# Notebook: a nanobody against a helix-and-loop face of glyoxalase

The most distinctive feature of this site was an exposed tyrosine on a helix, a flat aromatic ring among lysines and other polar side chains. The target was a glyoxalase from *Sediminitomix flava*, and the chain used may be only one domain of it. All structures and binding outcomes below were calculated; nothing was measured.

Target sequence: MLDQRESIRPEIPRAVVRSNMTEAEQFQNKTLRPIAKMQHSLLIAVFQDYLEKKKHVVYHLSEKIFNEYLENTFAKDIAFRSHLKGLIIGHFTMEEYSFYISNNSEINKRITNLLKERLRSSREEFVK

Starting nanobody sequence: QVQLVESGGGLAKPGGSLRLSCVATGTSVRMNELGWYRQAPGKDRELVAEIYPGDVTLYADSVKGRFTISRDDAKNAVYLQMSDLKSEDTAVYYCNIKEIYDLGGRLRVNDYWGQGTRVTVSS

In silico complex, binder last:
């Protein structure tokens, strides 16, 4: 039976799953990328609120400096990082969660990288 | 009224160290962009180091690995720790603060400069 949680996820045509990928790569394309796309607008809103509360003005920064800001923020602000990861992990099925806890280190790295890439590619949204 | 007061300049030997300080009044070093610039006789003013929100730092290639910019929010100050000094570091060093405001998505920048502190490096 199809888990209803999976049924609301968008298709990602370029996120193909192939037999020569590692299990973590397969999980990223099958599970993480669809969830990250689904959560995109919420991720933007959460980060906008973060910037406002911190009083960080970032939209005038060069691309290089903005990217370093994201790296520092994800590295140093554990509460923020955990909050964003929760928006992804909260959409796992129980089967997906079981895989996640068996592969924590690798999957956490992949989640963090996808979150950073989404924020990085949306730099123009942080002027509001 | 914003005022920036630099100190800590002076005479140093090659390989030596100096620590420049800049104390601000009338504005906050927290959440602003802070920088050190320098101007040697007969040359244009050039960037030495900047510090941004989130403690992101930028250094000129000529000082990378030798100089460190930092801030102390409690003392409302910005610092430049200078190590392994060279004769080409001889210049007047200026503190810079850019007050940056987001007024409904519109950037406003007020740019402030100190009077400078002289650094001379000679054998």
């Amino acid at each position: 039976m199809l888990d209803q949680r999976e049924s609301i996820r968008p298709e990602i045509p370029r996120a193909v799953v192939r037999s020569n990928m590692t299990e973590a790569e397969q999980f990223q394309n099958k599970t993480l990328r669809p969830i990250a796309k689904m959560q995109h607008s919420l991720l933007i809103a959460v980060f906008q609120d973060y910037l406002e509360k911190k009083k960080h003005v970032v939209y005038h920064l060069s691309e290089k400096i903005f990217n370093e800001y994201l790296e520092n923020t994800f590295a140093k602000d554990i509460a923020f990082r955990s909050h964003l990861k929760g928006l992804i992990i909260g959409h796992f099925t129980m089967e997906e969660y079981s895989f996640y806890i068996s592969n924590n280190s690798e999957i956490n790295k992949r989640i963090t990288n996808l979150l950073k890439e989404r924020l990085r590619s949306s730099r123009e949204e942080f002027v509001k | 009224q914003v005022q920036l007061v630099e100190s800590g300049g002076g005479l140093a030997k090659p390989g030596g160290s100096l620590r420049l300080s800049c104390v601000a009044t009338g504005t906050s070093v927290r959440m602003n962009e802070l920088g050190w610039y320098r101007q040697a006789p007969g040359k244009d003013r050039e960037l030495v180091a900047e510090i941004y929100p989130g403690d992101v730092t930028l250094y000129a290639d000529s000082v990378k690995g030798r100089f460190t910019i930092s801030r102390d929010d409690a003392k409302n100050a910005v610092y430049l720790q200078m190590s392994d000094l060279k004769s080409e570091d001889t210049a007047v060093y200026y503190c810079n603060i850019k007050e940056i405001y987001d007024l409904g998505g519109r950037l406003r920048v007020n740019d402030y400069w100190g009077q400078g502190t002289r650094v001379t490096v000679s054998s």

The tyrosine is Y69. Its helix also carries I65, E68, N72, T73 and K76, and a loop running from K55 to L61 lies beside it. Binder residues are numbered sequentially along the chain shown. The starting nanobody had no reliably predicted placement on the target, so its contacts could not be assigned. It served as the first parent sequence.

## The tip of CDR2

The first candidate carried two neighboring mutations in CDR2, G54I and D55R. Neither old residue had a dependable contact in the parent sequence. Interface score for G54I with D55R against the target: predicted worse than the parent's. The new side chains had no dependable placement either. One possible reason is that arginine replaced a negative charge with a positive one against a lysine-rich surface, but the two mutations were not separated. The parent sequence stayed unchanged.

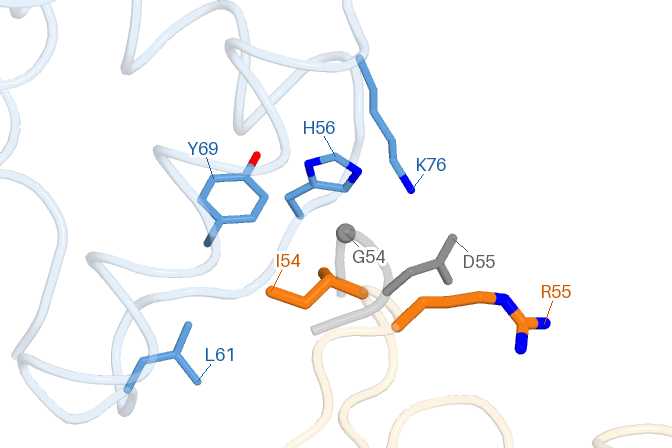
Close-up of G54I and D55R, old side chains in gray, new ones in orange and target residues H56, L61, Y69 and K76 in blue. The close-ups each come from a single predicted structure, whose polar contacts are dashed; only those that persist from model to model count as bonds in the text.

The next candidate changed only the glycine, G54D, again from a residue with no assignable contact. Think of G54D as a predicted downgrade to binding. D54 gained no settled partner. The aspartate added charge but little reach, which may be why it did not help. G54 was kept.

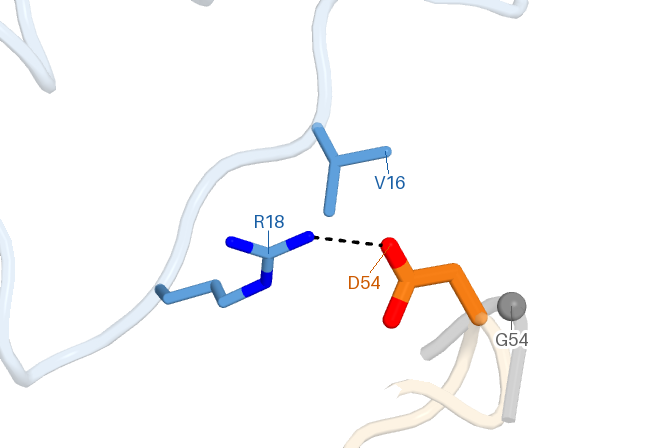
Close-up of G54D, with the old binder laid onto the new pose and target residues V16 and R18 drawn.

Two residues earlier in CDR2, the mutation Y52D replaced a large aromatic side chain whose contacts were still undefined. The entry for Y52D lists its predicted effect on binding as unfavorable. No trustworthy contact appeared for D52. The likely cost was the ring, exchanged for a small charged group. Y52 stayed.

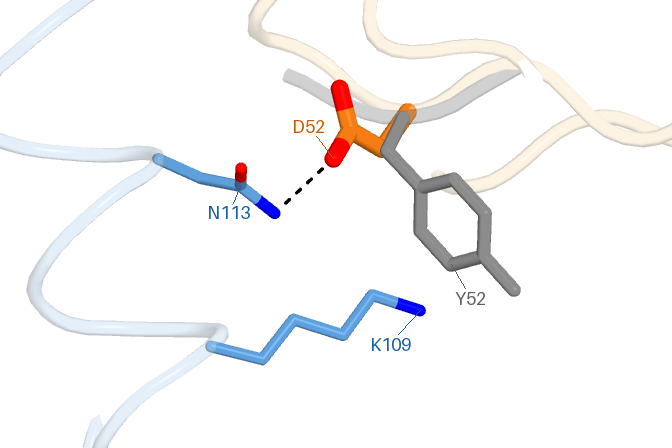
Close-up of Y52D, with the old binder laid onto the new pose and target residues K109 and N113 drawn.

Y52L tested the same position with a side chain that is greasy but not aromatic. The parent's tyrosine still had no defined partner. Y52L / the target: predicted unfavorable. L52 could not be placed with confidence. Leucine keeps hydrophobic character but loses the ring and its hydroxyl, so hydrophobicity alone was probably not enough. The parent sequence stood.

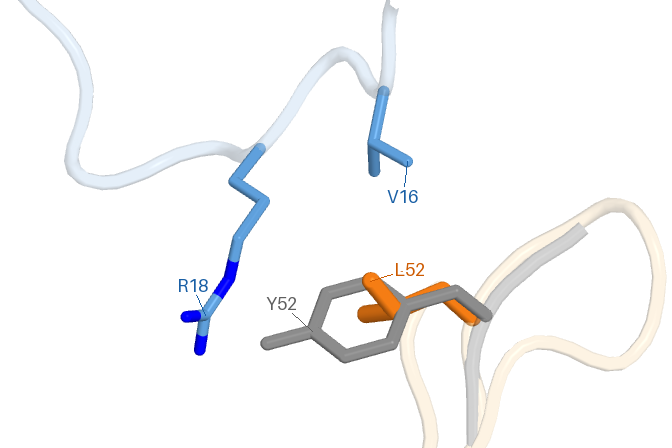
Close-up of Y52L, with the old binder laid onto the new pose and target residues V16 and R18 drawn.

The following candidate combined P53I and G54Y, two adjacent CDR2 changes, both from residues without assignable contacts. The P53I and G54Y variant was predicted to bind the target less tightly than the parent sequence. Neither new residue found a dependable position. Two bulkier side chains side by side may have crowded the loop, though the pair does not show which one mattered. Neither was carried forward.

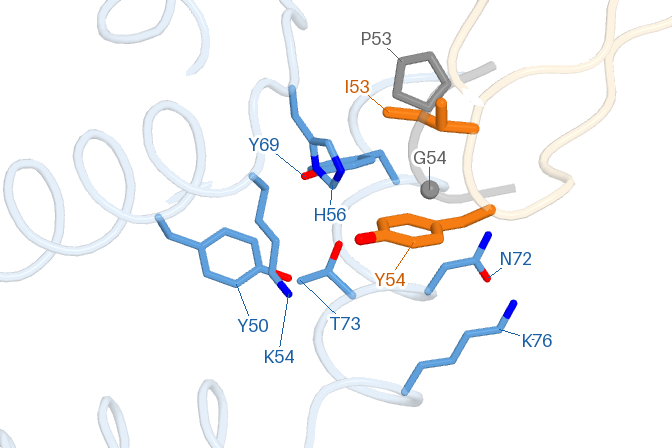
Close-up of G54Y and P53I, with target residues Y50, K54, H56, Y69, N72, T73 and K76 drawn.

G54M then put a long, unbranched, hydrophobic side chain at the glycine position, where the parent had no defined contact. Interface score for G54M against the target: predicted far better than the parent's. A placement now emerged: M54 lay against H56, Y69, N72, T73 and K76, and its backbone hydrogen-bonded to N72. Methionine's flexibility probably let it fit this mixed surface. G54M was carried forward, making a new parent sequence.

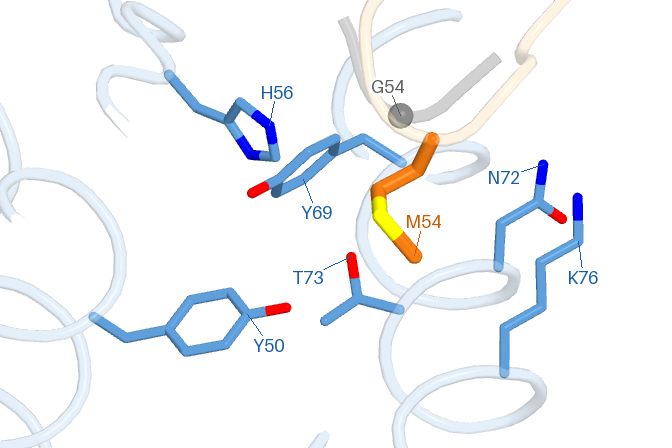
Close-up of G54M, with target residues Y50, H56, Y69, N72, T73 and K76 drawn.

## CDR1 and CDR2 beside K55 and L61

With a pose to read, the next mutation was M31I in CDR1. M31 rested against K55 of the target. Think of M31I as a neutral edit for predicted binding. I31 made the same contact, presumably because either hydrophobic side chain can lie along the carbon chain of a lysine. The change was not adopted.

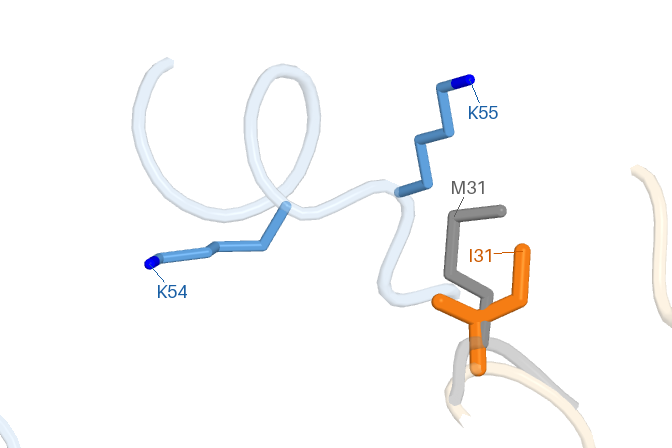
Close-up of M31I, with target residues K54 and K55 drawn.

Next came a CDR2 pair, Y52L with M54D. In the parent sequence Y52 packed against L61 and I65, while M54 covered H56, Y69, N72, T73 and K76 and held N72 through its backbone. The entry for Y52L with M54D lists its predicted effect on binding as strongly unfavorable. The predicted placement was lost for both residues. The pair removed an aromatic ring and a long hydrophobic side chain together, so the loss cannot be divided between them. Both originals stayed.

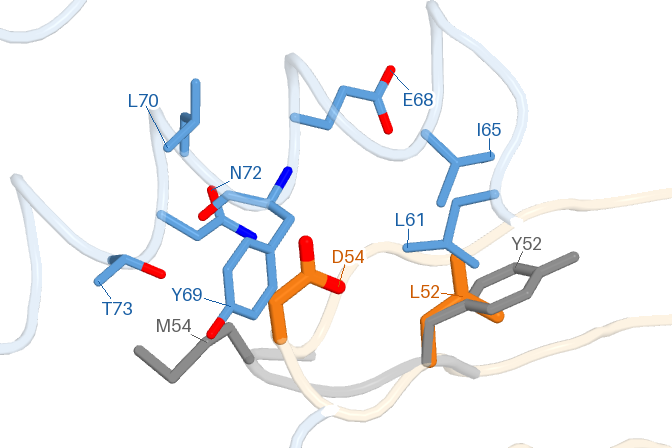
Close-up of M54D and Y52L, with the variant laid onto the earlier design's pose and target residues L61, I65, E68, Y69, L70, N72 and T73 drawn.

## The loop from V57 to H60

In CDR3, the candidate I100V trimmed a side chain that sat against V57 and H60. I100V / the target: no predicted effect. V100 touched the same two residues. Valine is only slightly smaller and equally hydrophobic, which plausibly explains the tie. I100 was retained.

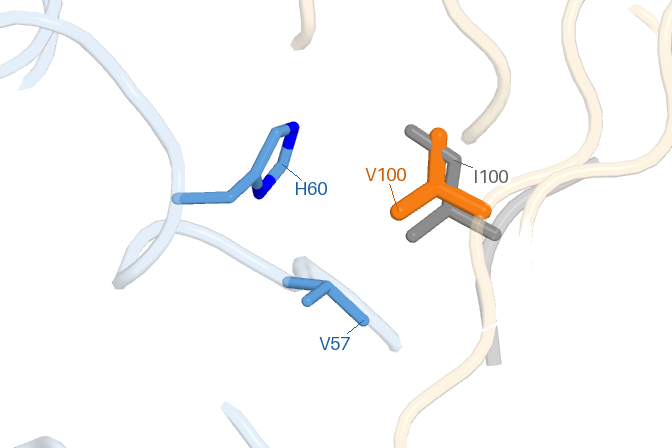
Close-up of I100V, with target residues V57 and H60 drawn.

E33I changed a CDR1 glutamate that both hydrogen-bonded to H60 and packed against it. The E33I variant was predicted to bind the target far less tightly than the parent sequence. I33 had no lasting contact, and D102 in CDR3 also lost its packing on Y59. Isoleucine cannot form a side-chain hydrogen bond, the likeliest source of the loss. E33 remained.

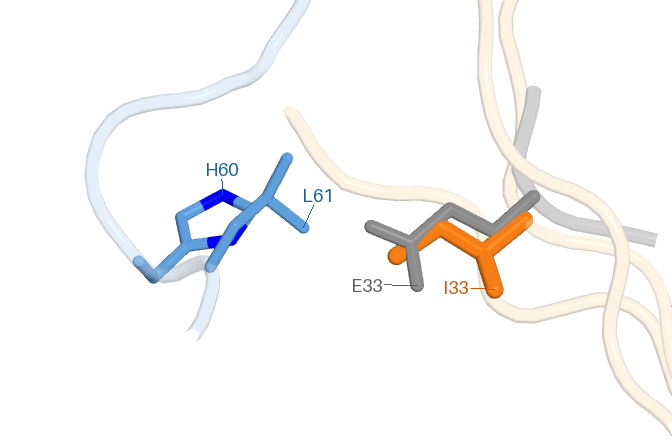
Close-up of E33I, with target residues H60 and L61 drawn.

## The helix from I65 to K76

V56R was a CDR2 mutation at a small hydrophobic residue packed against I65, E68 and Y69. Interface score for V56R against the target: predicted far worse than the parent's. The placement became unreliable. Arginine's length and charge probably suited this close packing poorly, even with the acidic E68 nearby. V56 stayed.

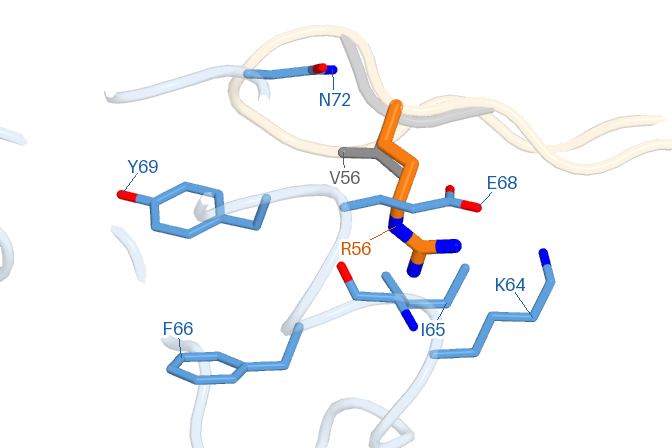
Close-up of V56R, with the variant laid onto the earlier design's pose and target residues K64, I65, F66, E68, Y69 and N72 drawn.

The next candidate joined M54F in CDR2 to I100V in CDR3. M54 covered H56, Y69, N72, T73 and K76, with its backbone bonded to N72; I100 touched V57 and H60. Think of M54F with I100V as a large predicted downgrade to binding. Neither new residue kept a dependable position. I100V alone had been neutral on this same parent, so suspicion falls on M54F, perhaps because a rigid ring adapts less easily than methionine. Neither mutation was kept.

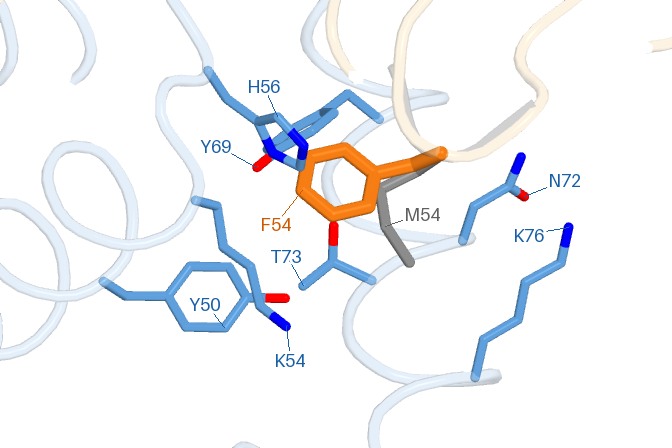
Close-up of M54F, with the variant laid onto the earlier design's pose and target residues Y50, K54, H56, Y69, N72, T73 and K76 drawn.

## The CDR3 base and the CDR1 edge

R106G altered a CDR3 arginine that made only marginal contact with Y59. The entry for R106G lists its predicted effect on binding as strongly unfavorable. G106 had the same marginal contact, so the contacts do not account for the drop. Glycine's greater backbone freedom may have loosened the loop, but that is conjecture. R106 was retained.

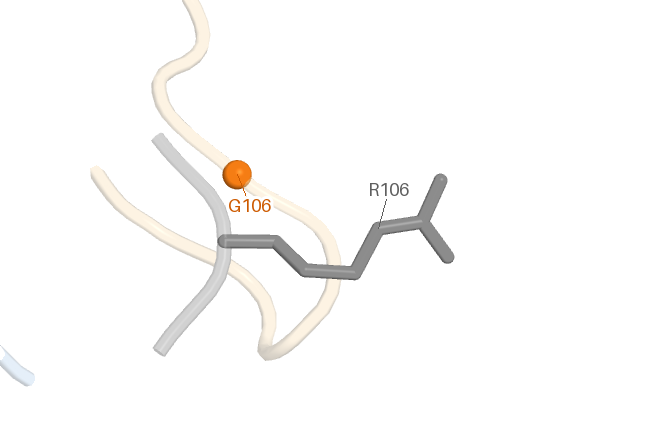
Close-up of R106G, where no target residue is close enough to be drawn.

A CDR1 pair followed: M31I, a change already seen, with its neighbor N32S. M31 rested against K55, and N32 had no stable target contact. M31I with N32S / the target: predicted favorable, by a clear margin. I31 again lay against K55, and S32 touched nothing steadily. The contacts therefore do not explain the gain. M31I alone had been neutral, which points to N32S or to the combination, without settling which. Both mutations were carried forward in a new parent sequence, alongside G54M.

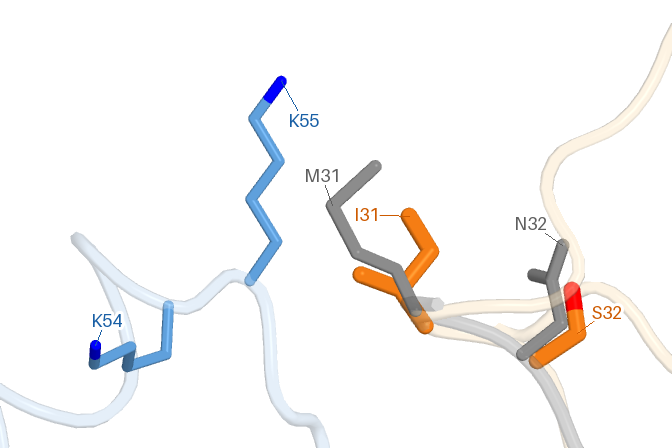
Close-up of M31I and N32S, with target residues K54 and K55 drawn.

## Contacts shared across the loops

The next candidate paired Y52V in CDR2 with L107F in CDR3. Y52 packed against L61 and I65, and L107 against Y59 and H60. The Y52V and L107F variant was predicted to bind the target far less tightly than the parent sequence. Neither replacement had a trustworthy placement. One position lost bulk while the other gained it, so either could have disturbed the fit. Both originals stayed.

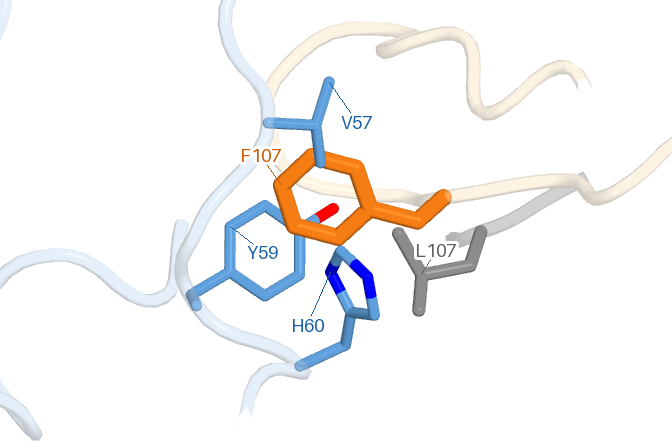
Close-up of L107F, with the variant laid onto the earlier design's pose and target residues V57, Y59 and H60 drawn.

M54G removed the methionine side chain that covered H56, Y69, N72, T73 and K76. Interface score for M54G against the target: predicted far worse than the parent's. G54 kept the backbone hydrogen bond to N72, and D55 gained one there too, but D102 lost its hydrogen bond to Y59. The missing hydrophobic side chain was the probable cause, since the backbone bond survived. M54 was kept.

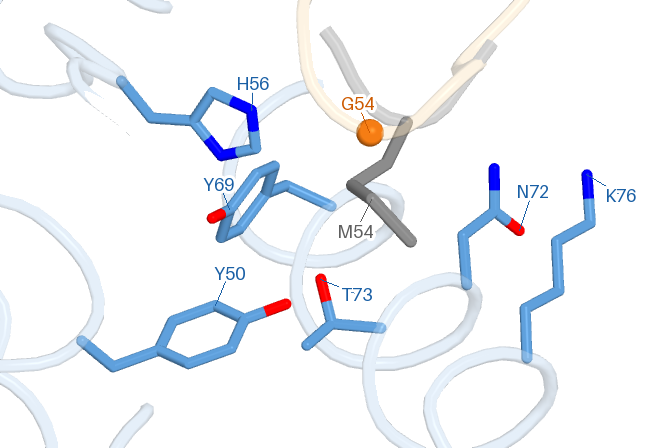
Close-up of M54G, with target residues Y50, H56, Y69, N72, T73 and K76 drawn.

E33I was then tried on the newer parent sequence, where E33 again hydrogen-bonded to H60 and packed against it. Think of E33I as a large predicted downgrade to binding here too. This time I33 still packed on H60, but the hydrogen bond was gone. That suggests the polar interaction mattered beyond simple contact. E33 stayed.

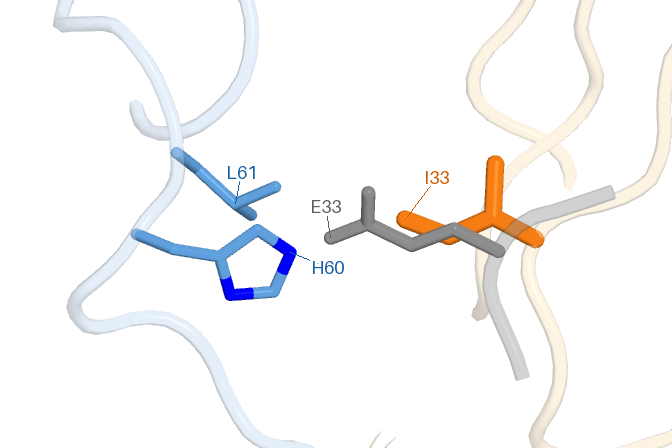
Close-up of E33I, with target residues H60 and L61 drawn.

## What this face wants from a binder

The best design overall was the parent carrying M31I, N32S and G54M, predicted to be far better than the starting nanobody, with moderate confidence in its interface.

Final nanobody sequence: QVQLVESGGGLAKPGGSLRLSCVATGTSVRISELGWYRQAPGKDRELVAEIYPMDVTLYADSVKGRFTISRDDAKNAVYLQMSDLKSEDTAVYYCNIKEIYDLGGRLRVNDYWGQGTRVTVSS

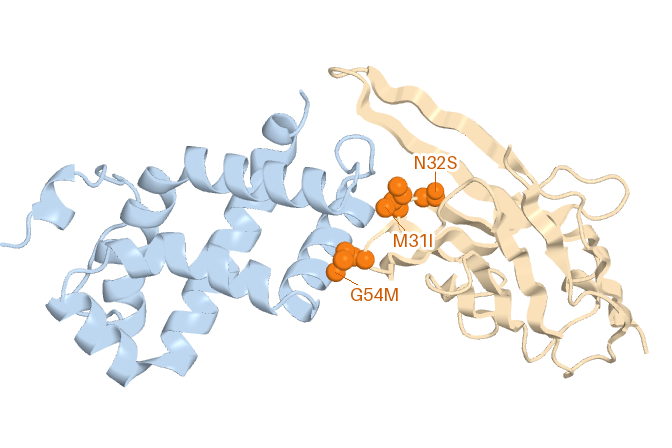
The whole final complex, with the target in pale blue, the binder in pale orange and the side chains that differ from the start as orange spheres.

The predictions favor a long, flexible hydrophobic side chain at position 54, lying across Y69 and its neighbors. Glycine gave up that cover, aspartate failed alone on the start, and phenylalanine looked poor even beside a neutral partner. Isoleucine and tyrosine also fared badly there, but only in company with other mutations.

Around that center, the predictions favor an aromatic residue at 52 against L61 and I65. Every replacement lost ground, although the single changes were tested only before a reliable pose existed. Position 56 favors a compact hydrophobic residue, and arginine is best avoided. Position 33 needs a hydrogen-bonding partner for H60; isoleucine failed there on two parents.

Modest hydrophobic swaps look tolerable at 31 and 100. R106 is worth keeping, for reasons its contacts do not reveal, and serine at 32 is worth keeping with I31. In the final model, D55 formed a salt bridge with K76, D102 hydrogen-bonded to Y59, R30 hydrogen-bonded to the backbone of K54, and P53 and L107 added packing. D55, P53 and L107 were changed only alongside other residues, and R30 and D102 never were, so their individual importance remains open.